# Reading a Greasy Helix: A Study Guide to One Antibody Interface

How does an antibody hold a helix whose exposed face is mostly small and nonpolar, when charged and polar groups sit around its edges? Alanines, leucines and an isoleucine offer little to hydrogen bond with, so the binder needs nonpolar side chains of suitable size there. Nearby, an arginine and a lysine invite opposite charges, and a polar loop offers its backbone.

The target is a DUF1659 domain-containing protein from Bacillaceae, and the binder is an antibody Fv. Structures and outcomes alike are computed: each verdict on binding is a prediction drawn from a modelled interface, not a measurement.

Target sequence: MNHLTQTRLILTFNAGYDEDGNILFQTRNFRNVKSQSEDAALYQAGMAIASLQQHLVYSVERNNVYELSE

Starting binder, heavy and light chains: VH: QVQLVQSGAEVKKPGSSVKVSCKASGGNIAVFAISWVRQAPGQGLEWMGWIINLLGDRNYAQKFQGRVIITADESSNTAYMELNSLKSEDTAVYYCAKHGPVGFDWSSGKKKKRSEIWGQGTMVTVSS VL: DIVLTQTPLSLPVSLGDQASISCRSSQSLLNSYGTSWLHWYLQKPGQSPKLLIYKASDLESGVPDRFSGSGSGTDFTLKISRVEAEDLGVYFCSQNLGFRQFTFGAGTKLELK

Structure prediction before any mutation:
């Protein structure tokens, strides 16, 4: 039975463009998220973070880590 | 509709601590960005810090670092601000405020309504 | 540290007047998309602050269109086309370019002559 040991919320922001026109990304990781949180709650919290700063959200991602067992 | 209701006024002696509560209704405080802002009598607004409890993330203004503790309790749907080692210059009205949008309607594609909600304020008086 | 300087500090008016309040930032408030992260609040006597305008020119929901915001970068203006009694109070500008620093101007008191 696999055991969920960690959930991370990953926010990627569009921070503008470089001289060649490529998107500049900035990423912020949240490692203290409750592993049983629903996706909708994580998305809402991520968008709340976005409201505290200047860059537009590019993506909101959930990353789960499972410990494998027999 | 989101509402924030704060605890009542307090009178404190110098050197003591105060803990002000901010109870949310109409939403889950754990997913809110909650700021604490104070206003001394006849003075302007001073940001103290914020919390987003679900993410385990909080920040304090440098002026208050080491004296302020901002927390939230999801089970009671309440945020708290504790200010330690009180001085007379800490006499102020203390506000909690929710930042950010209230939601997005994916079915219609309509823009999110931005709604910033403030508590009614809590007067803290520090005097001997 | 970003300092916001408001002028005037006190603005006496008669009802029906136009009113104009200025906010100057010590640093540019433009983000990488050309949007200025400058906001305006009204605090009526005995009440908590209320957001009126965000991102320099966008009206918050429920705010009458006699209010308008303009400016970019470092210089910003809030205007009221016809002052009503409910508009009296103290107006603050604020900024939040980053996660860790929110600052407010000292305020402009809009009051009857």

Residues are numbered sequentially along each chain. In the starting model, heavy Val31, Ala33, Trp50, Ile52, Leu54 and Leu55 cover the target helix around Ala41 to Leu52. Heavy Asp57 forms a salt bridge with target Arg28, and heavy Glu74 forms one with target Lys34. The light chain mostly meets target Asn14, Ala15 and the loop from Gln53 to Leu56. This design is the first template; a substitution joins the template only when the text says so.

## Trial 1: Light Asn96

Q: I would be grateful to learn whether the variant with serine in place of light Asn96, in the third CDR loop, is expected to keep, gain or lose binding to the target.

A: It is likely to lose binding, so the template keeps Asn96. The asparagine only grazes target Ser51, Leu52, Gln53 and Gln54, and the model cannot place the serine reliably. Serine is also polar but shorter, so it may reach this edge less well. With so slight a contact at the outset, that explains the result only in part.

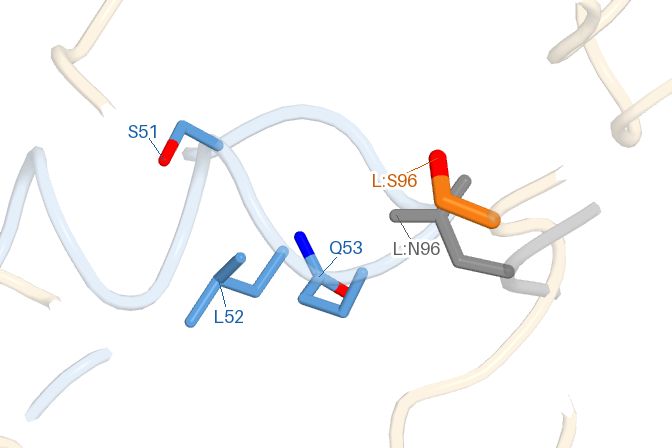
Light Asn96 (gray) and its serine replacement (orange) near target Ser51, Leu52 and Gln53 (blue). Each close-up shows one of several predicted models, with close polar atoms joined by dashes; the discussion ignores those that don't recur across predictions.

## Trial 2: Heavy Asp57 and light Ser32

Q: Do glutamate in place of heavy Asp57, in the second CDR loop, and isoleucine in place of light Ser32, in the first, leave the binding affinity of the binder intact?

A: No, predicted affinity actually increases, and both substitutions enter the template. Glu57 keeps the salt bridge with target Arg28 and the contact with target Phe30. Light Ser32 gives up a hydrogen bond to the backbone of target Ala15, while Ile32 rests against target Ala15, Gly16 and His55. Neighboring light Tyr33 gains a contact with His55 and a hydrogen bond to the backbone of Leu56, but loses one to the Asn14 side chain. The added nonpolar surface of isoleucine may help, though the pair is tested together and neither change can claim the gain.

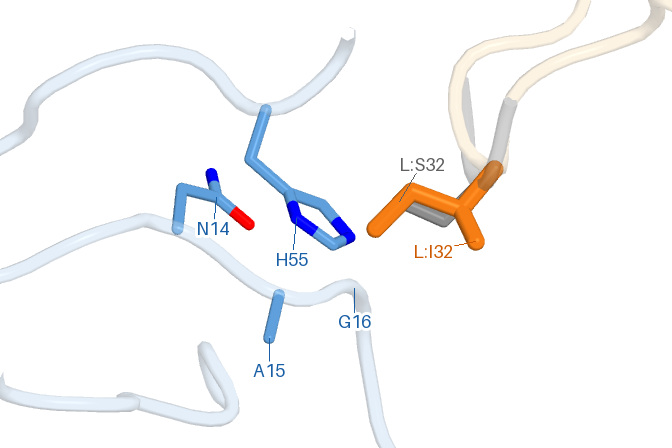
Isoleucine in place of light Ser32, with target Asn14, Ala15, Gly16 and His55.

## Trial 3: Heavy Lys112

Q: I would appreciate it if you could let me know whether leucine in place of heavy Lys112, in the long third CDR loop, tends to improve or spoil binding to the target.

A: It seems to do neither in the prediction, and the template retains Lys112. The lysine has no lasting contact with the target. Leucine just reaches target Met47, and heavy Pro101 now sits against that methionine too. Nonpolar groups suit each other here, but such a light touch may be too little to matter.

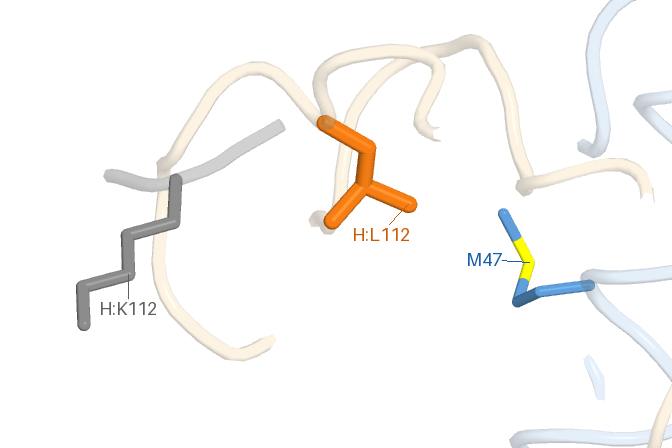
Leucine in place of heavy Lys112 near target Met47, with the old binder laid onto the new pose.

## Trial 4: Heavy Pro101 and Lys112

Q: Does the pairing of valine in place of heavy Pro101 with leucine in place of heavy Lys112, both in the third CDR loop, improve binding to the target?

A: Yes, by prediction, and both join the template. Pro101 merely brushes target Ser51, whereas Val101 and Leu112 both settle against target Met47. Heavy Trp50 also gains contact with target Ile49, while heavy Ile52 loses Leu52. A shared nonpolar contact around Met47 plausibly accounts for the gain. Since Leu112 alone is neutral in trial 3, valine makes the difference in its company; valine alone is untested.

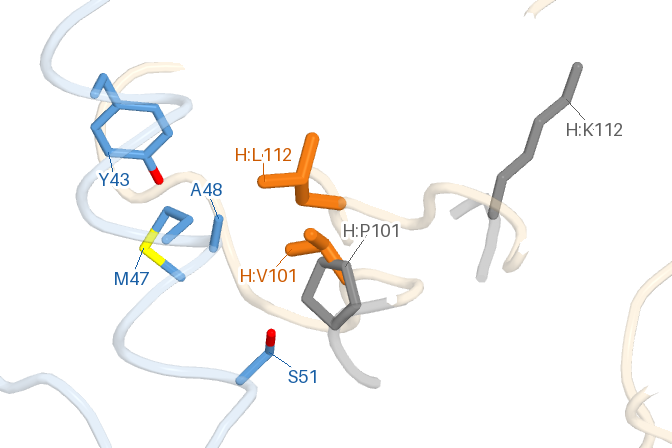
Valine in place of heavy Pro101 and leucine in place of heavy Lys112, with target Tyr43, Met47, Ala48 and Ser51.

## Trial 5: Heavy Leu112

Q: Would isoleucine in place of heavy Leu112, the leucine now in the third CDR loop, help or hurt the interaction with the target?

A: Neither, really, as far as the model can tell; the template stays with Leu112. The leucine lies against target Met47, while the isoleucine turns to target Tyr43. Heavy Asp105 also picks up a contact and a hydrogen bond with Tyr43. The two side chains are equally nonpolar and similar in size, so one contact may simply offset the other.

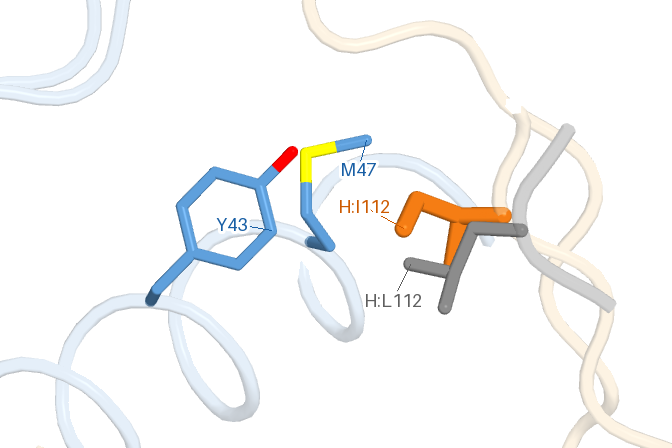
Isoleucine in place of heavy Leu112, with target Tyr43 and Met47.

## Trial 6: Heavy Ile52 and Leu55

Q: If valine were put in place of heavy Ile52 and glycine in place of heavy Leu55, both in the second CDR loop, would you call the result a stronger or weaker binder?

A: Weaker, the prediction says, and neither is carried forward. Val52 keeps Ile52's contacts with target Ala45, Ala48 and Ile49. Leu55, however, fills a nonpolar patch formed by target Leu9, Phe30, Ala45 and Ile49, and glycine has no side chain to fill it, leaving only faint contacts. Heavy Val31 also loses Ala45, and heavy Trp50 loses Ile49. The lost leucine is the likelier cause, but this pair alone cannot prove it.

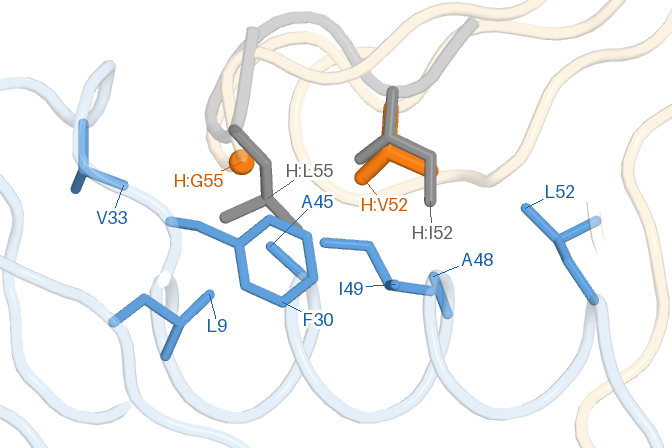
Valine in place of heavy Ile52 and glycine in place of heavy Leu55, with target Leu9, Phe30, Val33, Ala45, Ala48, Ile49 and Leu52.

## Trial 7: Heavy Val31 and light Gly98

Q: I would be grateful to learn whether the variant with aspartate in place of heavy Val31, in the first CDR loop, and leucine in place of light Gly98, in the third, is expected to keep, gain or lose binding to the target.

A: It is likely to lose binding, and by a large margin; the template is unchanged. Val31 touches target Ala41, Gln44 and Ala45, and Asp31 lets go of Ala45. Light Leu98 finds no stable partner, and its neighbors suffer: Leu97 loses a backbone hydrogen bond with target Gln54, and Phe99 loses Arg28 and Ile49. A negative charge beside alanines is a poor match, which may contribute, but the two changes cannot be separated.

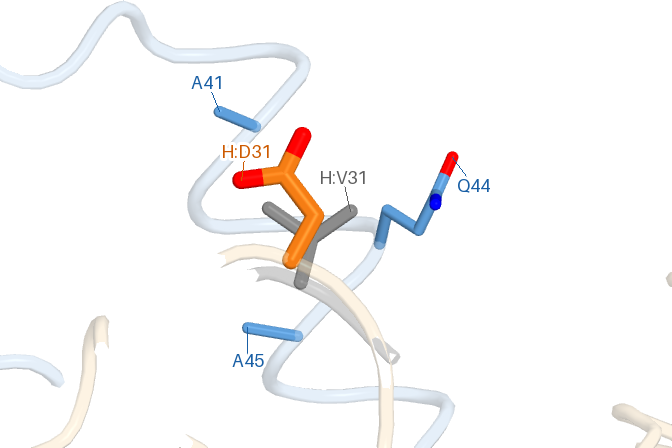
Aspartate in place of heavy Val31, with target Ala41, Gln44 and Ala45.

## Trial 8: Heavy Ala33 and Phe104

Q: Do proline in place of heavy Ala33, in the first CDR loop, and tryptophan in place of heavy Phe104, in the third, leave the binding affinity of the binder intact?

A: No, predicted affinity drops, and the template keeps Ala33 and Phe104. At the altered positions little seems wrong: Pro33 holds target Ala48 and Leu52 and adds Ile49, while Trp104 only skims Tyr43 and Met47. The losses lie nearby, where heavy Val31 and Leu54 leave Ala45 and heavy Ile52 leaves Ala48. The bulkier side chains may disturb this close packing, though which one does so is unresolved.

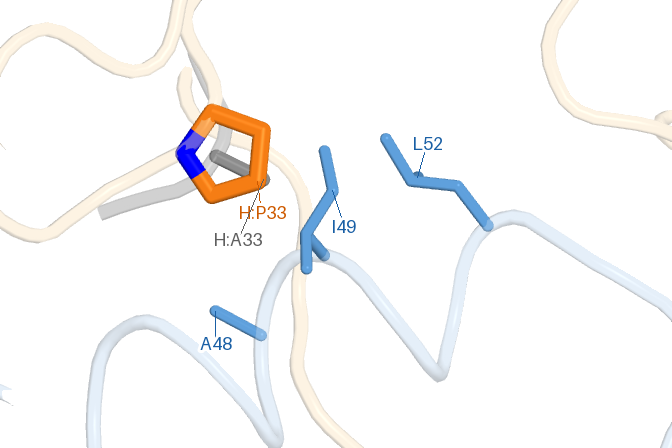
Proline in place of heavy Ala33, with target Ala48, Ile49 and Leu52.

## Trial 9: Heavy Leu55

Q: I would appreciate it if you could let me know whether tyrosine in place of heavy Leu55, in the second CDR loop, tends to improve or spoil binding to the target.

A: It tends to spoil it, and the predicted loss is large, so Leu55 remains. The contacts alone would suggest otherwise. Tyr55 keeps all of the leucine's partners, adds target Leu11, Leu42 and Gly46, and hydrogen bonds to the backbone of Leu42 and Gly46. Tyrosine is larger and carries a polar hydroxyl, so it may fit a nonpolar patch at some cost, but the contacts do not show this.

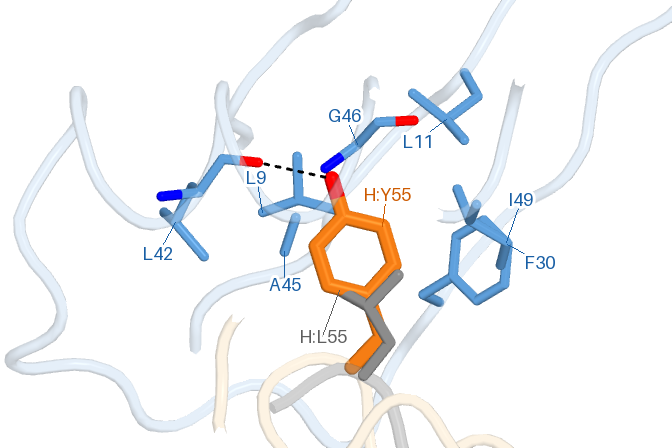
Tyrosine in place of heavy Leu55, with target Leu9, Leu11, Phe30, Leu42, Ala45, Gly46 and Ile49.

## Trial 10: Heavy Ile52

Q: Does valine in place of heavy Ile52, in the second CDR loop and this time alone, improve binding to the target?

A: Yes, according to the prediction, and Val52 enters the template. It stays against target Ala45 and Ile49 but gives up Ala48, so the contact list does not explain the gain. Valine is slightly smaller and just as nonpolar, which may suit a helix face lined with alanines. The result also clarifies trial 6: with valine favorable by itself, the glycine at position 55 is what turns that pair unfavorable.

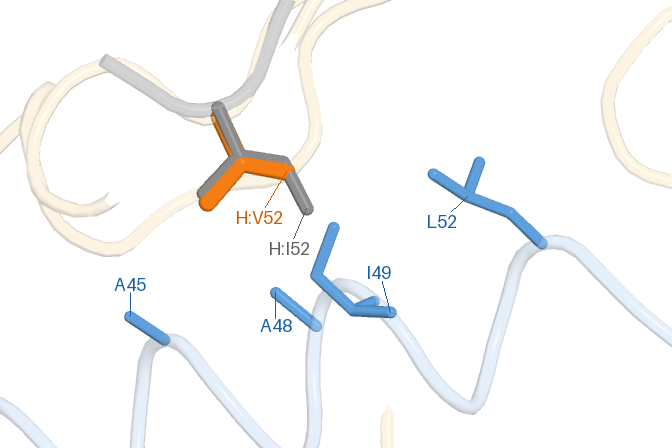
Valine in place of heavy Ile52, with target Ala45, Ala48, Ile49 and Leu52.

## Trial 11: Heavy Trp50 and Leu54

Q: Would asparagine in place of heavy Trp50 and aspartate in place of heavy Leu54, both in the second CDR loop, help or hurt the interaction with the target?

A: Hurt, and severely, in the model's estimate; the template keeps both original residues. Trp50 covers target Ile49 and Leu52, and Leu54 covers Ala41, Leu42 and Ala45. Neither replacement can be placed with any certainty. Trading two nonpolar side chains for a polar and a charged one probably removes much of what holds the helix, though the share due to each is unknown.

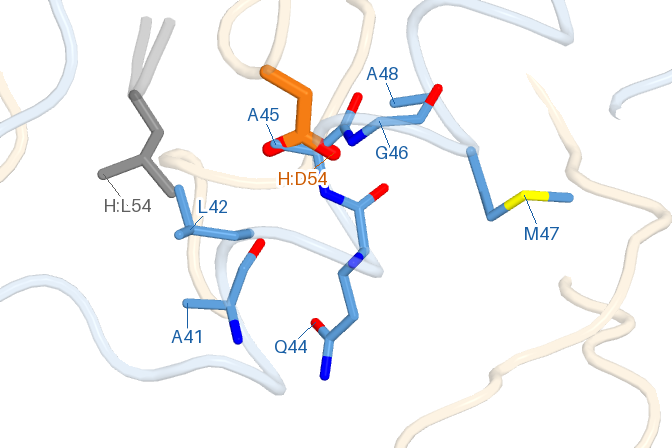
Aspartate in place of heavy Leu54, laid onto the earlier design's pose, with target Ala41, Leu42, Gln44, Ala45, Gly46, Met47 and Ala48.

## Trial 12: Heavy Val101 and light Asn96

Q: If methionine were put in place of heavy Val101 and tyrosine in place of light Asn96, each in its chain's third CDR loop, would you call the result a stronger or weaker binder?

A: Neither; the prediction is comparable to before, and the template is unchanged. Met101 keeps target Met47 and adds Ala48, which heavy Val52 now reaches as well. Light Asn96 gives up a hydrogen bond to the backbone of target Ser51, and Tyr96 lies against Leu52 instead. Added nonpolar contact may balance the lost polar one, but two changes at once could also mask opposite effects.

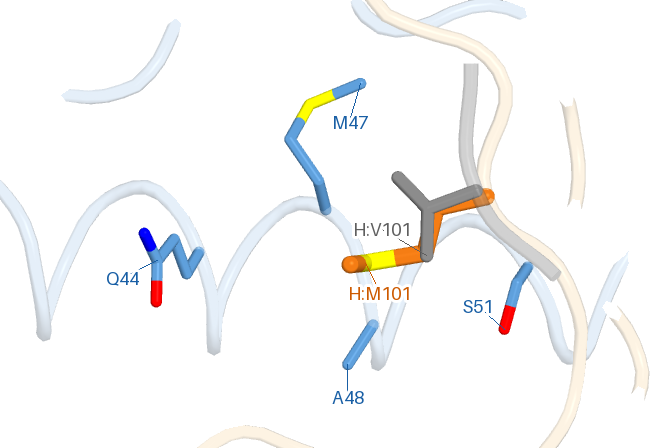
Methionine in place of heavy Val101, with target Gln44, Met47, Ala48 and Ser51.

## Trial 13: Light Phe102

Q: I would be grateful to learn whether the variant with isoleucine in place of light Phe102, in the third CDR loop, is expected to keep, gain or lose binding to the target.

A: It is likely to keep it, and Phe102 stays in the template. That is surprising on the contacts. The phenylalanine rests on target Leu52, and the smaller isoleucine has no steady partner. Light Ile32 also loses Gly16, and light Asn96 and Leu97 lose their hydrogen bonds to Ser51 and Gln54. The contacts do not explain why so little changes; perhaps this edge contributes modestly.

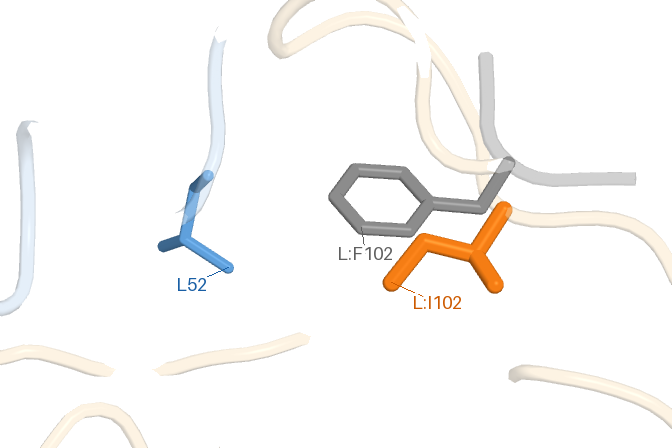
Isoleucine in place of light Phe102, with target Leu52.

## Trial 14: Light Trp37 and Phe99

Q: Do phenylalanine in place of light Trp37, in the framework, and proline in place of light Phe99, in the third CDR loop, leave the binding affinity of the binder intact?

A: No, predicted affinity increases, and both substitutions join the template. Phe37 still meets target Gln54, as the tryptophan does. Phe99 touches target Arg28, Ile49, Leu52 and Gln53, whereas Pro99 only grazes Leu52. Hydrogen bonds from light Tyr33, Asn96 and Leu97 disappear too, and the one gain is heavy Val52 meeting Ala48. The contacts therefore do not explain the improvement, and it cannot be divided between the two changes.

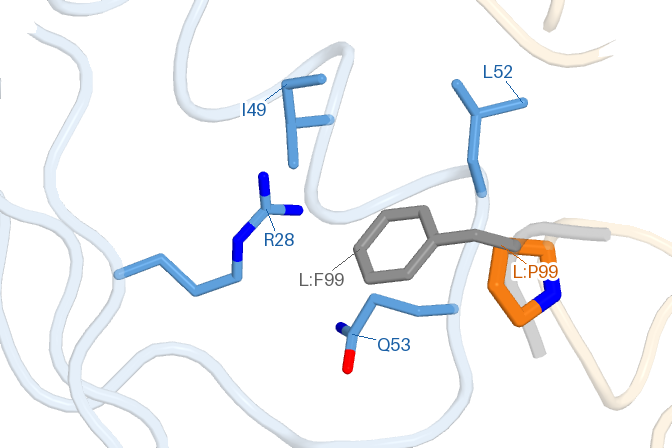
Proline in place of light Phe99, with target Arg28, Ile49, Leu52 and Gln53.

## Trial 15: Heavy Lys110 and light Ser36

Q: I would appreciate it if you could let me know whether phenylalanine in place of heavy Lys110, in the third CDR loop, together with asparagine in place of light Ser36, in the first, tends to improve or spoil binding to the target.

A: It tends to spoil it, with a large predicted loss, and neither is kept. None of the four side chains, old or new, has a lasting contact with the target, so the contacts offer no explanation. Swapping a charged lysine for a greasy aromatic may disturb the loop itself, but that is a guess, and the asparagine could matter as well.

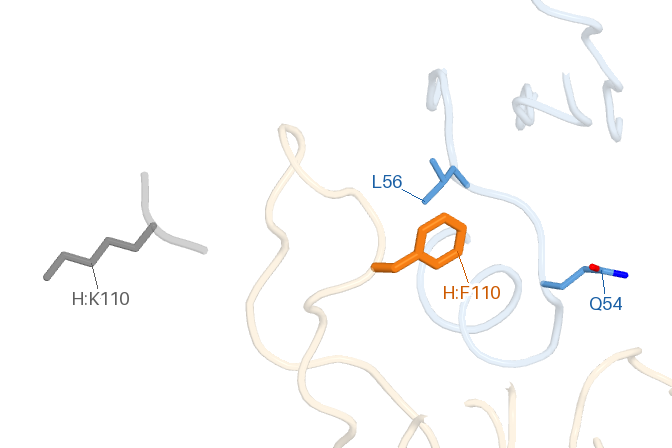
Phenylalanine in place of heavy Lys110 near target Gln54 and Leu56, with the old binder laid onto the new pose.

## What this target wants from a binder

The best design overall is the template from trial 14, predicted to bind far better than the starting binder. It carries heavy Val52, Glu57, Val101 and Leu112, and light Ile32, Phe37 and Pro99.

Final binder, heavy and light chains: VH: QVQLVQSGAEVKKPGSSVKVSCKASGGNIAVFAISWVRQAPGQGLEWMGWIVNLLGERNYAQKFQGRVIITADESSNTAYMELNSLKSEDTAVYYCAKHGVVGFDWSSGKKLKRSEIWGQGTMVTVSS VL: DIVLTQTPLSLPVSLGDQASISCRSSQSLLNIYGTSFLHWYLQKPGQSPKLLIYKASDLESGVPDRFSGSGSGTDFTLKISRVEAEDLGVYFCSQNLGPRQFTFGAGTKLELK

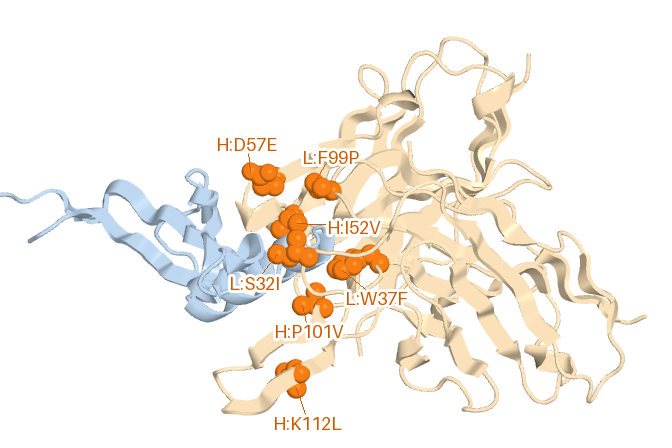
The whole final complex, with the target in pale blue, the binder in pale orange, and side chains that differ from the start as orange spheres.

The predictions favor a nonpolar heavy chain surface against the target helix. Position 55 wants leucine: tyrosine is much worse, and glycine undoes the benefit of Val52. Position 52 prefers valine to isoleucine. Trp50 and Leu54 appear to need nonpolar side chains, though their polar replacements are tested only together. Val31 and Ala33 are best left alone, with the caution that each is changed only alongside another residue.

Around target Met47, Val101 with Leu112 is favored. Isoleucine serves equally well at 112, and methionine at 101 is tolerated when paired with light Tyr96.

At the charged edge, an acid at heavy 57 suits target Arg28. Aspartate and glutamate both make the salt bridge, and the trials do not isolate which is better. Heavy Glu74 pairs with Lys34 but is never varied.

On the light chain, Ile32 near Ala15 and Gly16 belongs to a favorable pair, as do Phe37 and Pro99. Asn31 and Tyr33 supply hydrogen bonds to the target and are untested. Asn96 is preferred to serine, while position 102 accepts phenylalanine or isoleucine.

The predictions advise against placing charge or polarity on the helix face, and against judging a substitution by its number of contacts: Tyr55 gains many and fares badly, while Pro99 belongs to a pair that loses several and fares well. They also advise care away from the interface, since the changes at heavy Lys110 and light Ser36 are together costly without touching the target.